Q: The target is a baseplate protein J-like domain-containing protein from Mesorhizobium, possibly just one domain of it. What is the site like?

A: It is a mostly helical surface with adjoining loops, mixing aromatic, aliphatic and charged side chains.

Q: Here is the target sequence: MKTHFMLEVRGFNAGETDIRDRLARDPILAADPQLAYVYEAVYEAVYDNPDGLKYCAVLCIGHADRVPAGSEDNRRAEEEKAAQERADNARSWILEMVNDLAYSAGYSPQQDWPNVERAVAYQVGVGAASLATPPGTLSAGLKNRRVEIVIAGVNVDVIDTYDDQKFVLGV

The binder is a nanobody, which starts as: EVQLVESGGGLVQTGGSLRLSCTASGSISRFALMGWYRQVPGTQYELVAGITTLGRTDYEDSVKGRFTISRDNAKNTLYLQMNSLKPEDTGMYYCAGQNYVTIKRSWGQGTQVTVSS

Predicted complex (target, then binder):
Amino acid sequence: MKTHFMLEVRGFNAGETDIRDRLARDPILAADPQLAYVYEAVYEAVYDNPDGLKYCAVLCIGHADRVPAGSEDNRRAEEEKAAQERADNARSWILEMVNDLAYSAGYSPQQDWPNVERAVAYQVGVGAASLATPPGTLSAGLKNRRVEIVIAGVNVDVIDTYDDQKFVLGV
Amino acid sequence: EVQLVESGGGLVQTGGSLRLSCTASGSISRFALMGWYRQVPGTQYELVAGITTLGRTDYEDSVKGRFTISRDNAKNTLYLQMNSLKPEDTGMYYCAGQNYVTIKRSWGQGTQVTVSS
């Protein structure tokens, strides 16, 4: 059975694109139990997977706020760059989880890593094409500058438990 | 930075029991995975028993049924109950926690467990 949940991290400052930096400056957010569901899904697929039958796929979607000034081409390029960097950094963060868990299980880069292939991550930046709220205020910018993490899986208990749910953190 | 301090190690005869404790200087909910590790001589650390924030546990095959990991979030303490101890359980046991943000482990300094024949 295929299931999924979504986690959205909001509250990136203008110019801030790394989810790890976003989390580091907000210790309460970094300790939020809903953030643990992402790690738990990767843990199940990579570490707690003796039969190799668990799979998870993680899609990291980066978003930007509307840039208010400049030519249309320059504004669109700036929005697309910020969104793509947020997506790239979020994927990098997920891959760090995968690699660390594989290493903890006794795998190394010089050996076959069968369960590392059971958690895959992708990224896409969508610029300012999908705003969470109408732009124009500081508050709106903090809601629009965000990363969505879609976690889909097969035989992954935490994903089955929270199927079809979306958790919004950070603002 | 959260500090981890282990206690409860010692010398025990085969068949005996020990309870290891790991007390954190702050909230353990920031750790994605906490666990007890044993250093394999000449190699890296192996996870003996682990517990995630959501309570999923995992155990090395050689200790399944004999060891129980648990945590007390209110006291910021991780435990390892070690029963039916064997000489091959002898080693230095380390408490560690993996931070959600850095994916790096915070380590204690270890507690020695020695199981005599």

How should I read the results?

A: All structures and outcomes are computed, with each substitution's effect inferred from a predicted interface rather than measured. Each round is compared with the template, the best design so far. Numbering runs sequentially along each chain and follows no antibody scheme.

Q: Round 1 puts A32P/R105Q into the binder's CDR1 and CDR3. Is binding unaffected?

A: No, predicted binding drops sharply. In the template, A32 rests against the target's Y39, while R105 forms a salt bridge with target D100 and a hydrogen bond with S104. The variant has no reliable placement. Proline may strain the loop and glutamine lacks the charge, but their effects cannot be separated.

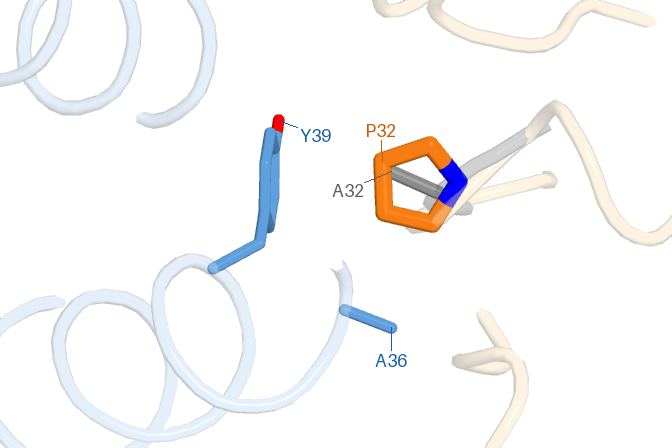
Binder A32P near target A36 and Y39, with the old side chain gray, the new one orange and target residues blue. Dashes in these pictures mark polar contacts in a single prediction; the description keeps to bonds found in a majority of the models.

Q: Is A32H alone an upgrade over the template?

A: No, it is a large predicted downgrade, again without a dependable pose. Alanine offers the target's Y39 only a methyl group, and a polar ring may not fit that space.

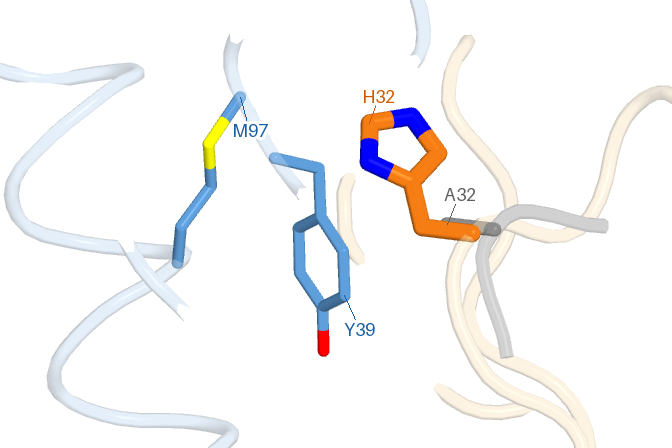
Binder A32H with target Y39 and M97.

Q: Say we try A32W. Gain, loss or no real change?

A: A predicted loss, though milder than with histidine, and how the variant sits is uncertain. Both rings fare worse than alanine against the target's Y39, suggesting limited room, but size alone cannot explain why the larger one costs less.

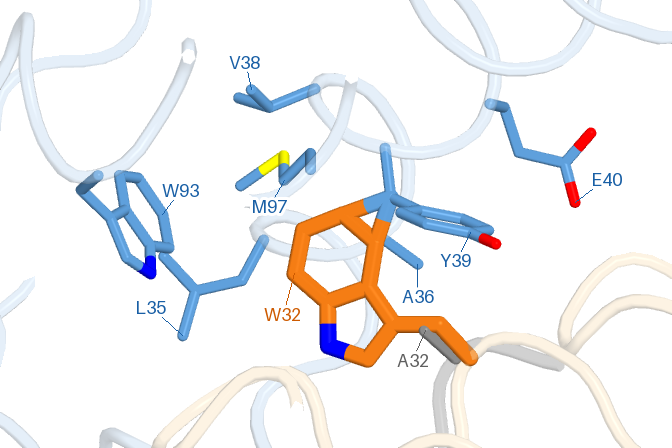
Binder A32W among target residues including A36, Y39, W93 and M97.

Q: Is T52G/R105P bad news for binding?

A: Yes, the prediction is far worse, with no trustworthy pose. In CDR2, T52 hydrogen-bonds to the target's E40 and packs against E40 and Y43. Glycine removes that side chain, while proline cannot reproduce R105's salt bridge to target D100. Either could be responsible.

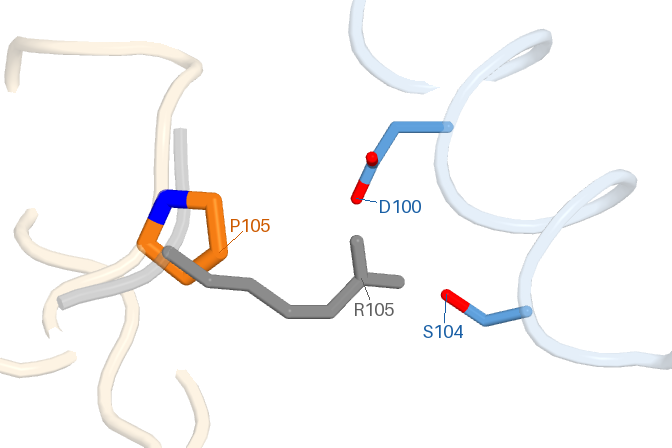
Binder R105P beside target D100 and S104, with the variant laid onto the earlier design's pose.

Q: What does L54E, in CDR2, do to affinity?

A: Predicted affinity falls steeply. L54 lies against the target's Y37 and E40, so glutamate would replace a hydrophobic contact with a negative charge beside another acid. That is a plausible cause, though the variant cannot be placed with confidence.

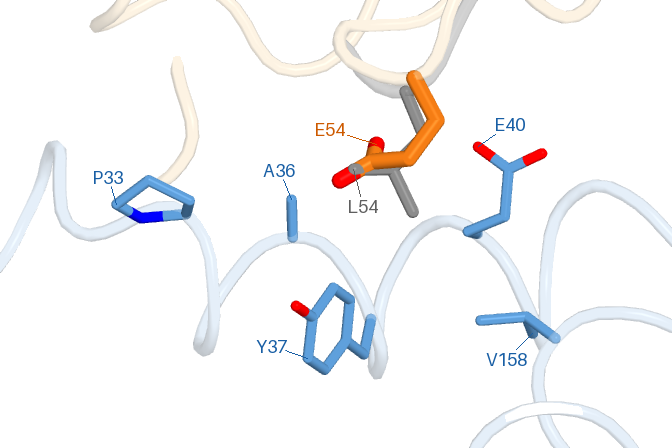
Binder L54E near target Y37, E40 and V158, with the variant laid onto the earlier design's pose.

Q: Does Y100V, in CDR3, leave binding as it is?

A: No, predicted binding rises. The tyrosine packs against the target's A36 and Y39, whereas valine meets L35 and keeps the backbone hydrogen bond to W93. A compact hydrophobic group seems to seat the loop better. Elsewhere, binder L47 loses contact with target Y47, and binder D58 no longer sits close to the like-charged target D48. Y100V joins the template.

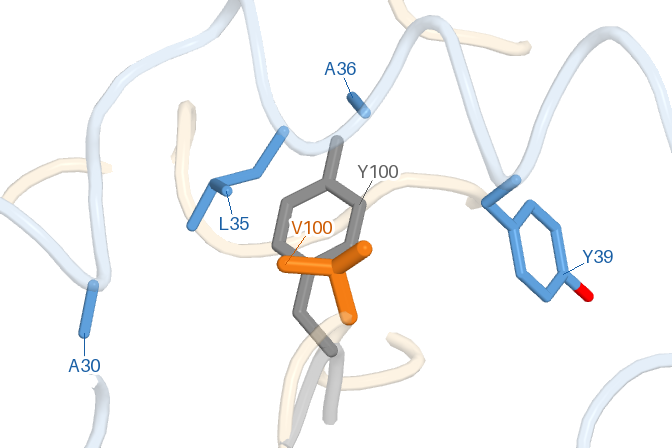
Binder Y100V with target A30, L35, A36 and Y39.

Q: Does R105K improve on this template?

A: No, it is a sideways move in the prediction. Lysine keeps the salt bridge to the target's D100 but loses the hydrogen bond to S104, suggesting that the charge matters more. The template keeps arginine.

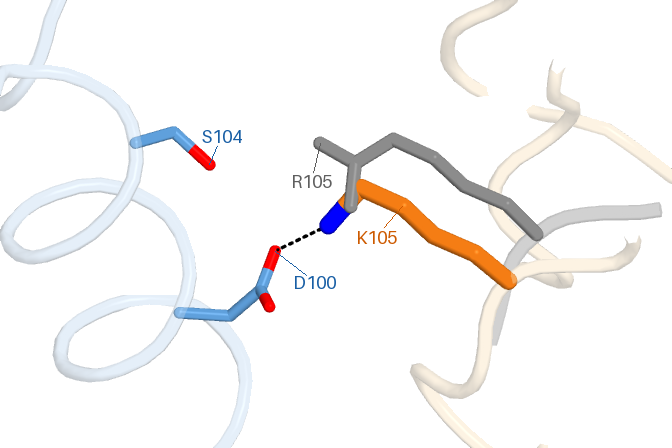
Binder R105K with target D100 and S104.

Q: Suppose we make L54K. Gain, loss or neither?

A: A predicted loss. Here the leucine packs against the target's Y37, E40 and V158, with a backbone hydrogen bond to E40, and lysine retains only V158. Binder T53 also leaves target A36. New contacts from binder L47 to target Y47 and binder D58 to target Y43 do not compensate. Since both charges fare worse, this position appears to prefer a hydrophobic side chain.

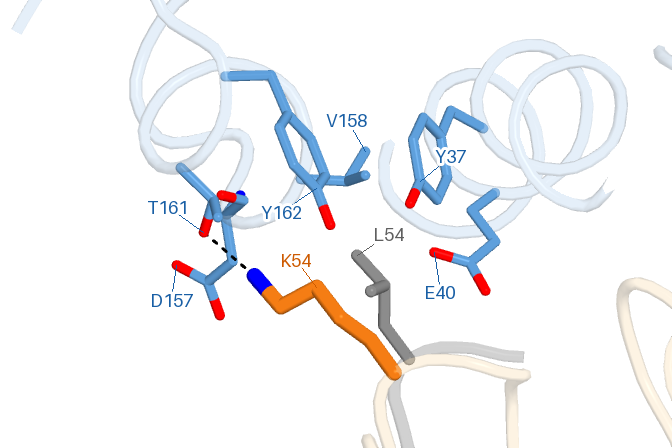
Binder L54K among target residues including Y37, E40, D157 and V158.

Q: Is S27G/S29I, in CDR1, bad for binding?

A: Yes, it is predicted to weaken it. S27 only grazes the target's A31 and S29 rests on P33, while neither replacement keeps a steady contact. Losing these peripheral contacts or changing the loop's shape could explain it, but neither substitution is isolated.

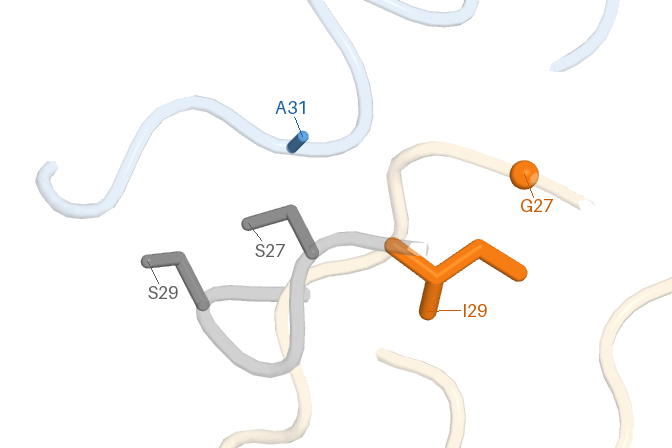
Binder S27G/S29I near target A31, with the old binder laid onto the new pose.

Q: How does D58N, in CDR2, affect affinity?

A: Predicted affinity increases. Aspartate merely brushes the target's Y43 and Y47, whereas asparagine packs against Y47. A neutral amide of similar size probably settles more easily beside this acidic part of the target. D58N is carried forward.

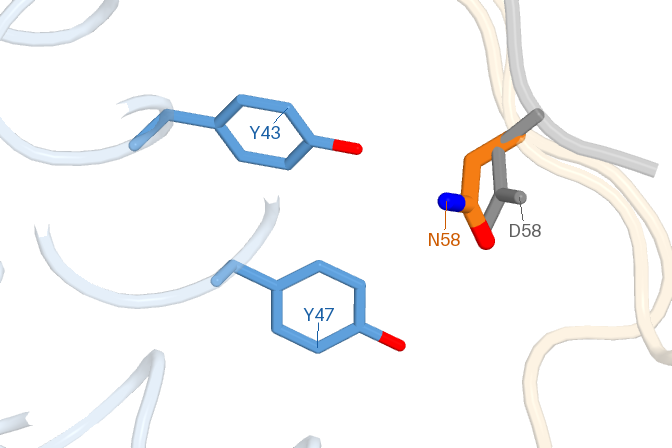
Binder D58N with target Y43 and Y47.

Q: Is binding indifferent to L33V, in CDR1?

A: No, predicted binding drops. Both side chains touch the target's Y39 and Y43, but CDR2 contacts change. Binder T53 trades packing on target A36 for hydrogen bonds to E40, and binder L54 loses target Y37. The longer leucine may hold the neighboring loop in a better packing position.

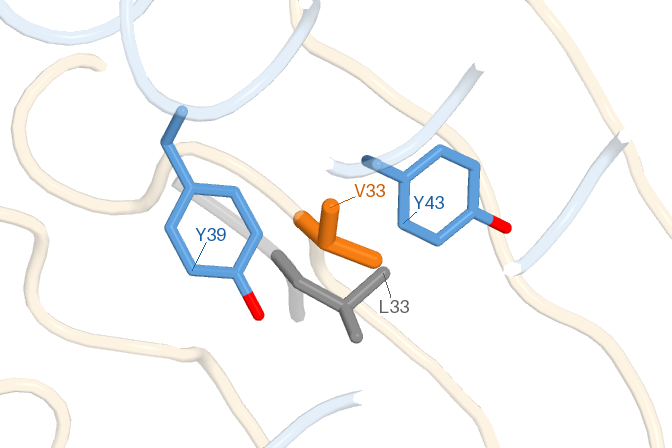
Binder L33V with target Y39 and Y43.

Q: Is Q98T, in CDR3, an upgrade?

A: Yes, a predicted upgrade. Glutamine packs on the target's Y39 and hydrogen-bonds to both Y39 and D100. Threonine gives up the bond to Y39, keeps the one to D100 and packs against both, perhaps a snugger fit. Binder N58 also gains a hydrogen bond to target D48, while binder R105 loses its bond to target S104. Q98T enters the template.

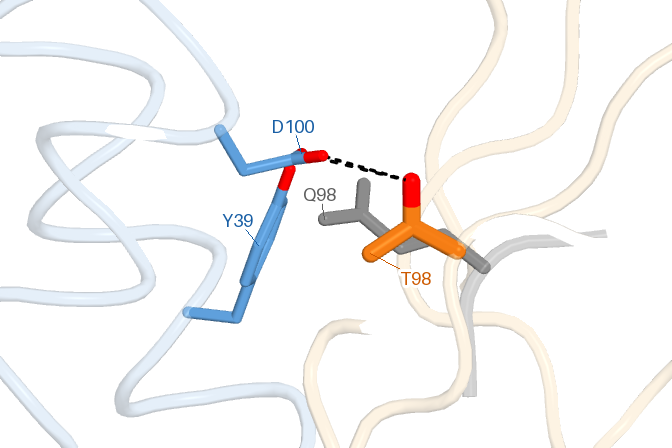
Binder Q98T with target Y39 and D100.

Q: Say we put R56I into CDR2. Gain, loss or little change?

A: A large predicted loss. Despite lying near the target's positive K54, R56 forms salt bridges with E40, E44, D48 and D157 and packs against Y43, E44 and D48. Isoleucine only touches E44, leaving the acidic cluster without its counter-charge, which probably accounts for the drop. Binder R105 regains its bond to target S104, to little avail.

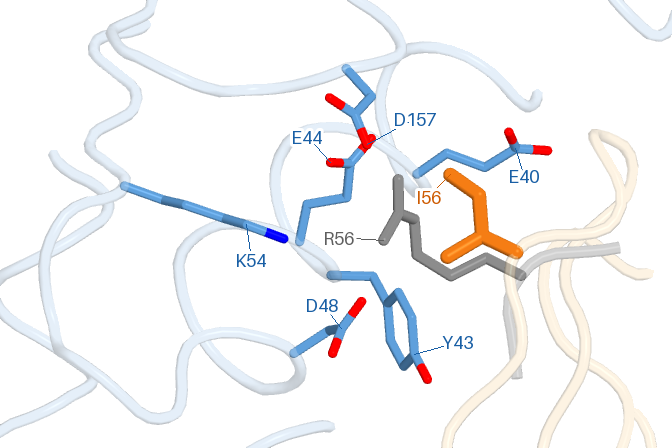
Binder R56I with target E40, Y43, E44, D48, K54 and D157.

Q: Does N58E/V100I spell trouble?

A: Yes, predicted binding is much weaker and no reliable pose emerges. N58 packs on the target's Y47 and hydrogen-bonds to D48, which glutamate could repel. V100 packs on target L35 and bonds to W93 through its backbone, a fit that isoleucine could disturb. The pair does not reveal which matters more.

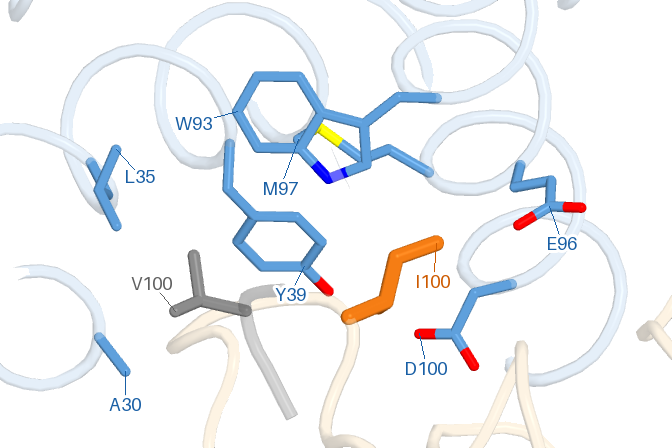
Binder V100I among target residues including A30, L35, Y39 and W93.

Q: What is the effect of S29L, in CDR1, on affinity?

A: The prediction shows no discernible effect. Serine now only skims the target's A31, and leucine makes no lasting contact, so the added hydrophobic surface seems to find no partner. Serine stays.

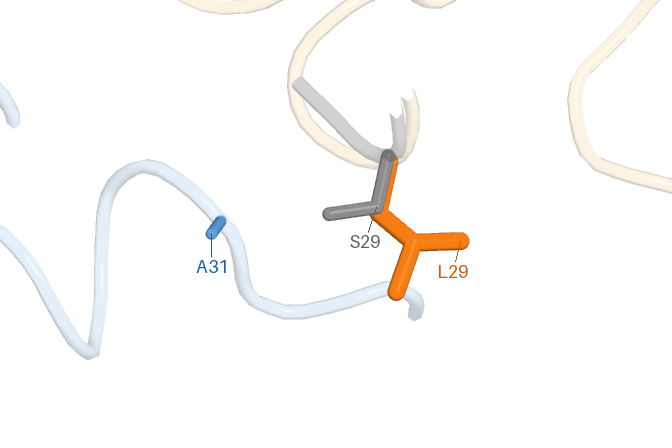
Binder S29L near target A31.

Q: Would R30E/R105K, in CDR1 and CDR3, leave binding unchanged?

A: No, predicted binding rises. Position 30 has no steady target contact before or after. K105 keeps arginine's salt bridge to the target's D100 and its packing on Y103, and adds a hydrogen bond to S104. Binder V100 loses its backbone bond to target W93. R105K alone was neutral on an earlier template, so R30E may contribute, but the contacts do not show how. Both are carried forward.

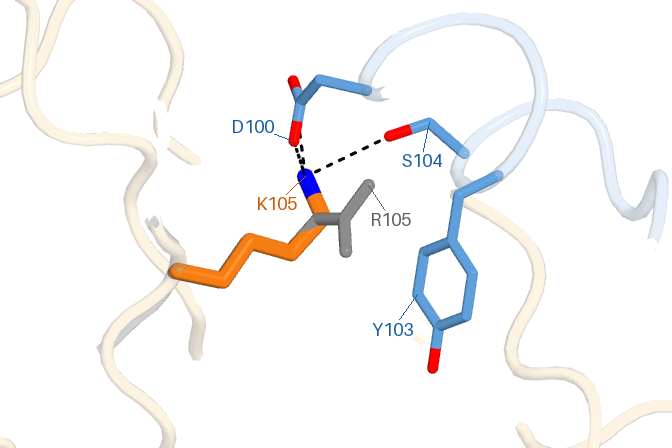
Binder R105K with target D100, Y103 and S104.

Q: Is R56H/I103Y, in CDR2 and CDR3, a step up from the template?

A: No, it is a large predicted step down. Histidine still packs on the target's Y43, E44 and D48 and hydrogen-bonds to D48, but the salt bridges disappear. I103 lies against target W93, E96, M97 and D100, and tyrosine swaps the D100 contact for Y39. Binder L54, T98 and V100 also lose their packing on target V158, Y39 and L35, respectively. The lost charge fits the R56I result, though I103Y may share the blame.

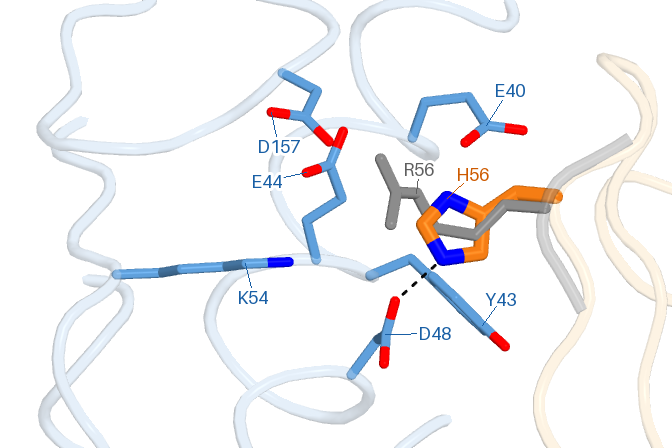
Binder R56H with target E40, Y43, E44, D48, K54 and D157.

Q: Which design is best overall?

A: The one carrying R30E/D58N/Q98T/V100 in place of tyrosine, together with R105K. It is predicted to bind far better than the start, with a confident interface. Its sequence is: EVQLVESGGGLVQTGGSLRLSCTASGSISEFALMGWYRQVPGTQYELVAGITTLGRTNYEDSVKGRFTISRDNAKNTLYLQMNSLKPEDTGMYYCAGTNVVTIKKSWGQGTQVTVSS

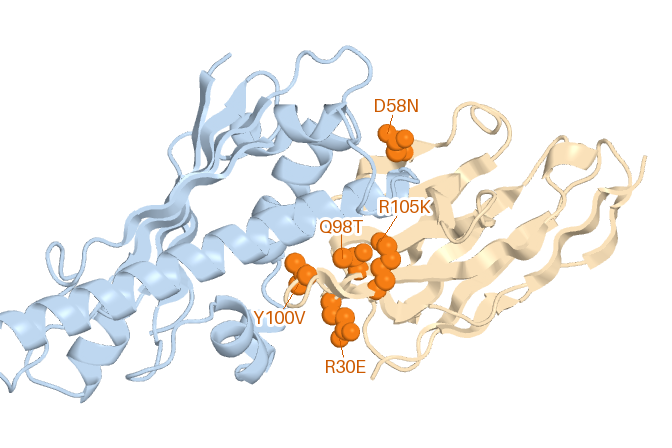
The final complex, with the target pale blue, the binder pale orange and side chains that differ from the start as orange spheres.

Q: What does this target want from a binder?

A: The predictions favor positive charges facing its acids: binder R56 at the cluster of E40, E44, D48 and D157, and lysine or arginine at binder position 105 opposite target D100. Nearby, they favor neutral polar groups, with N58 against target Y47 and D48, and T98 against target Y39 and D100.

They also favor modest hydrophobic side chains along the helices: binder A32 at target Y39, L33 across Y39 and Y43, L54 on Y37 and V158, and V100 on L35 and A36. Binder T52, V101 and I103 sit in the modelled interface too, as do framework residues reaching the target's Y103 to S108 stretch, though none is tested alone.

The predictions argue against rings at binder position 32, shortening L33, either charge at 54, an acid at 58 and removing the positive charge at 56. Even beside so acidic a surface, a positive charge appears to help only where it can reach a partner without displacing good packing.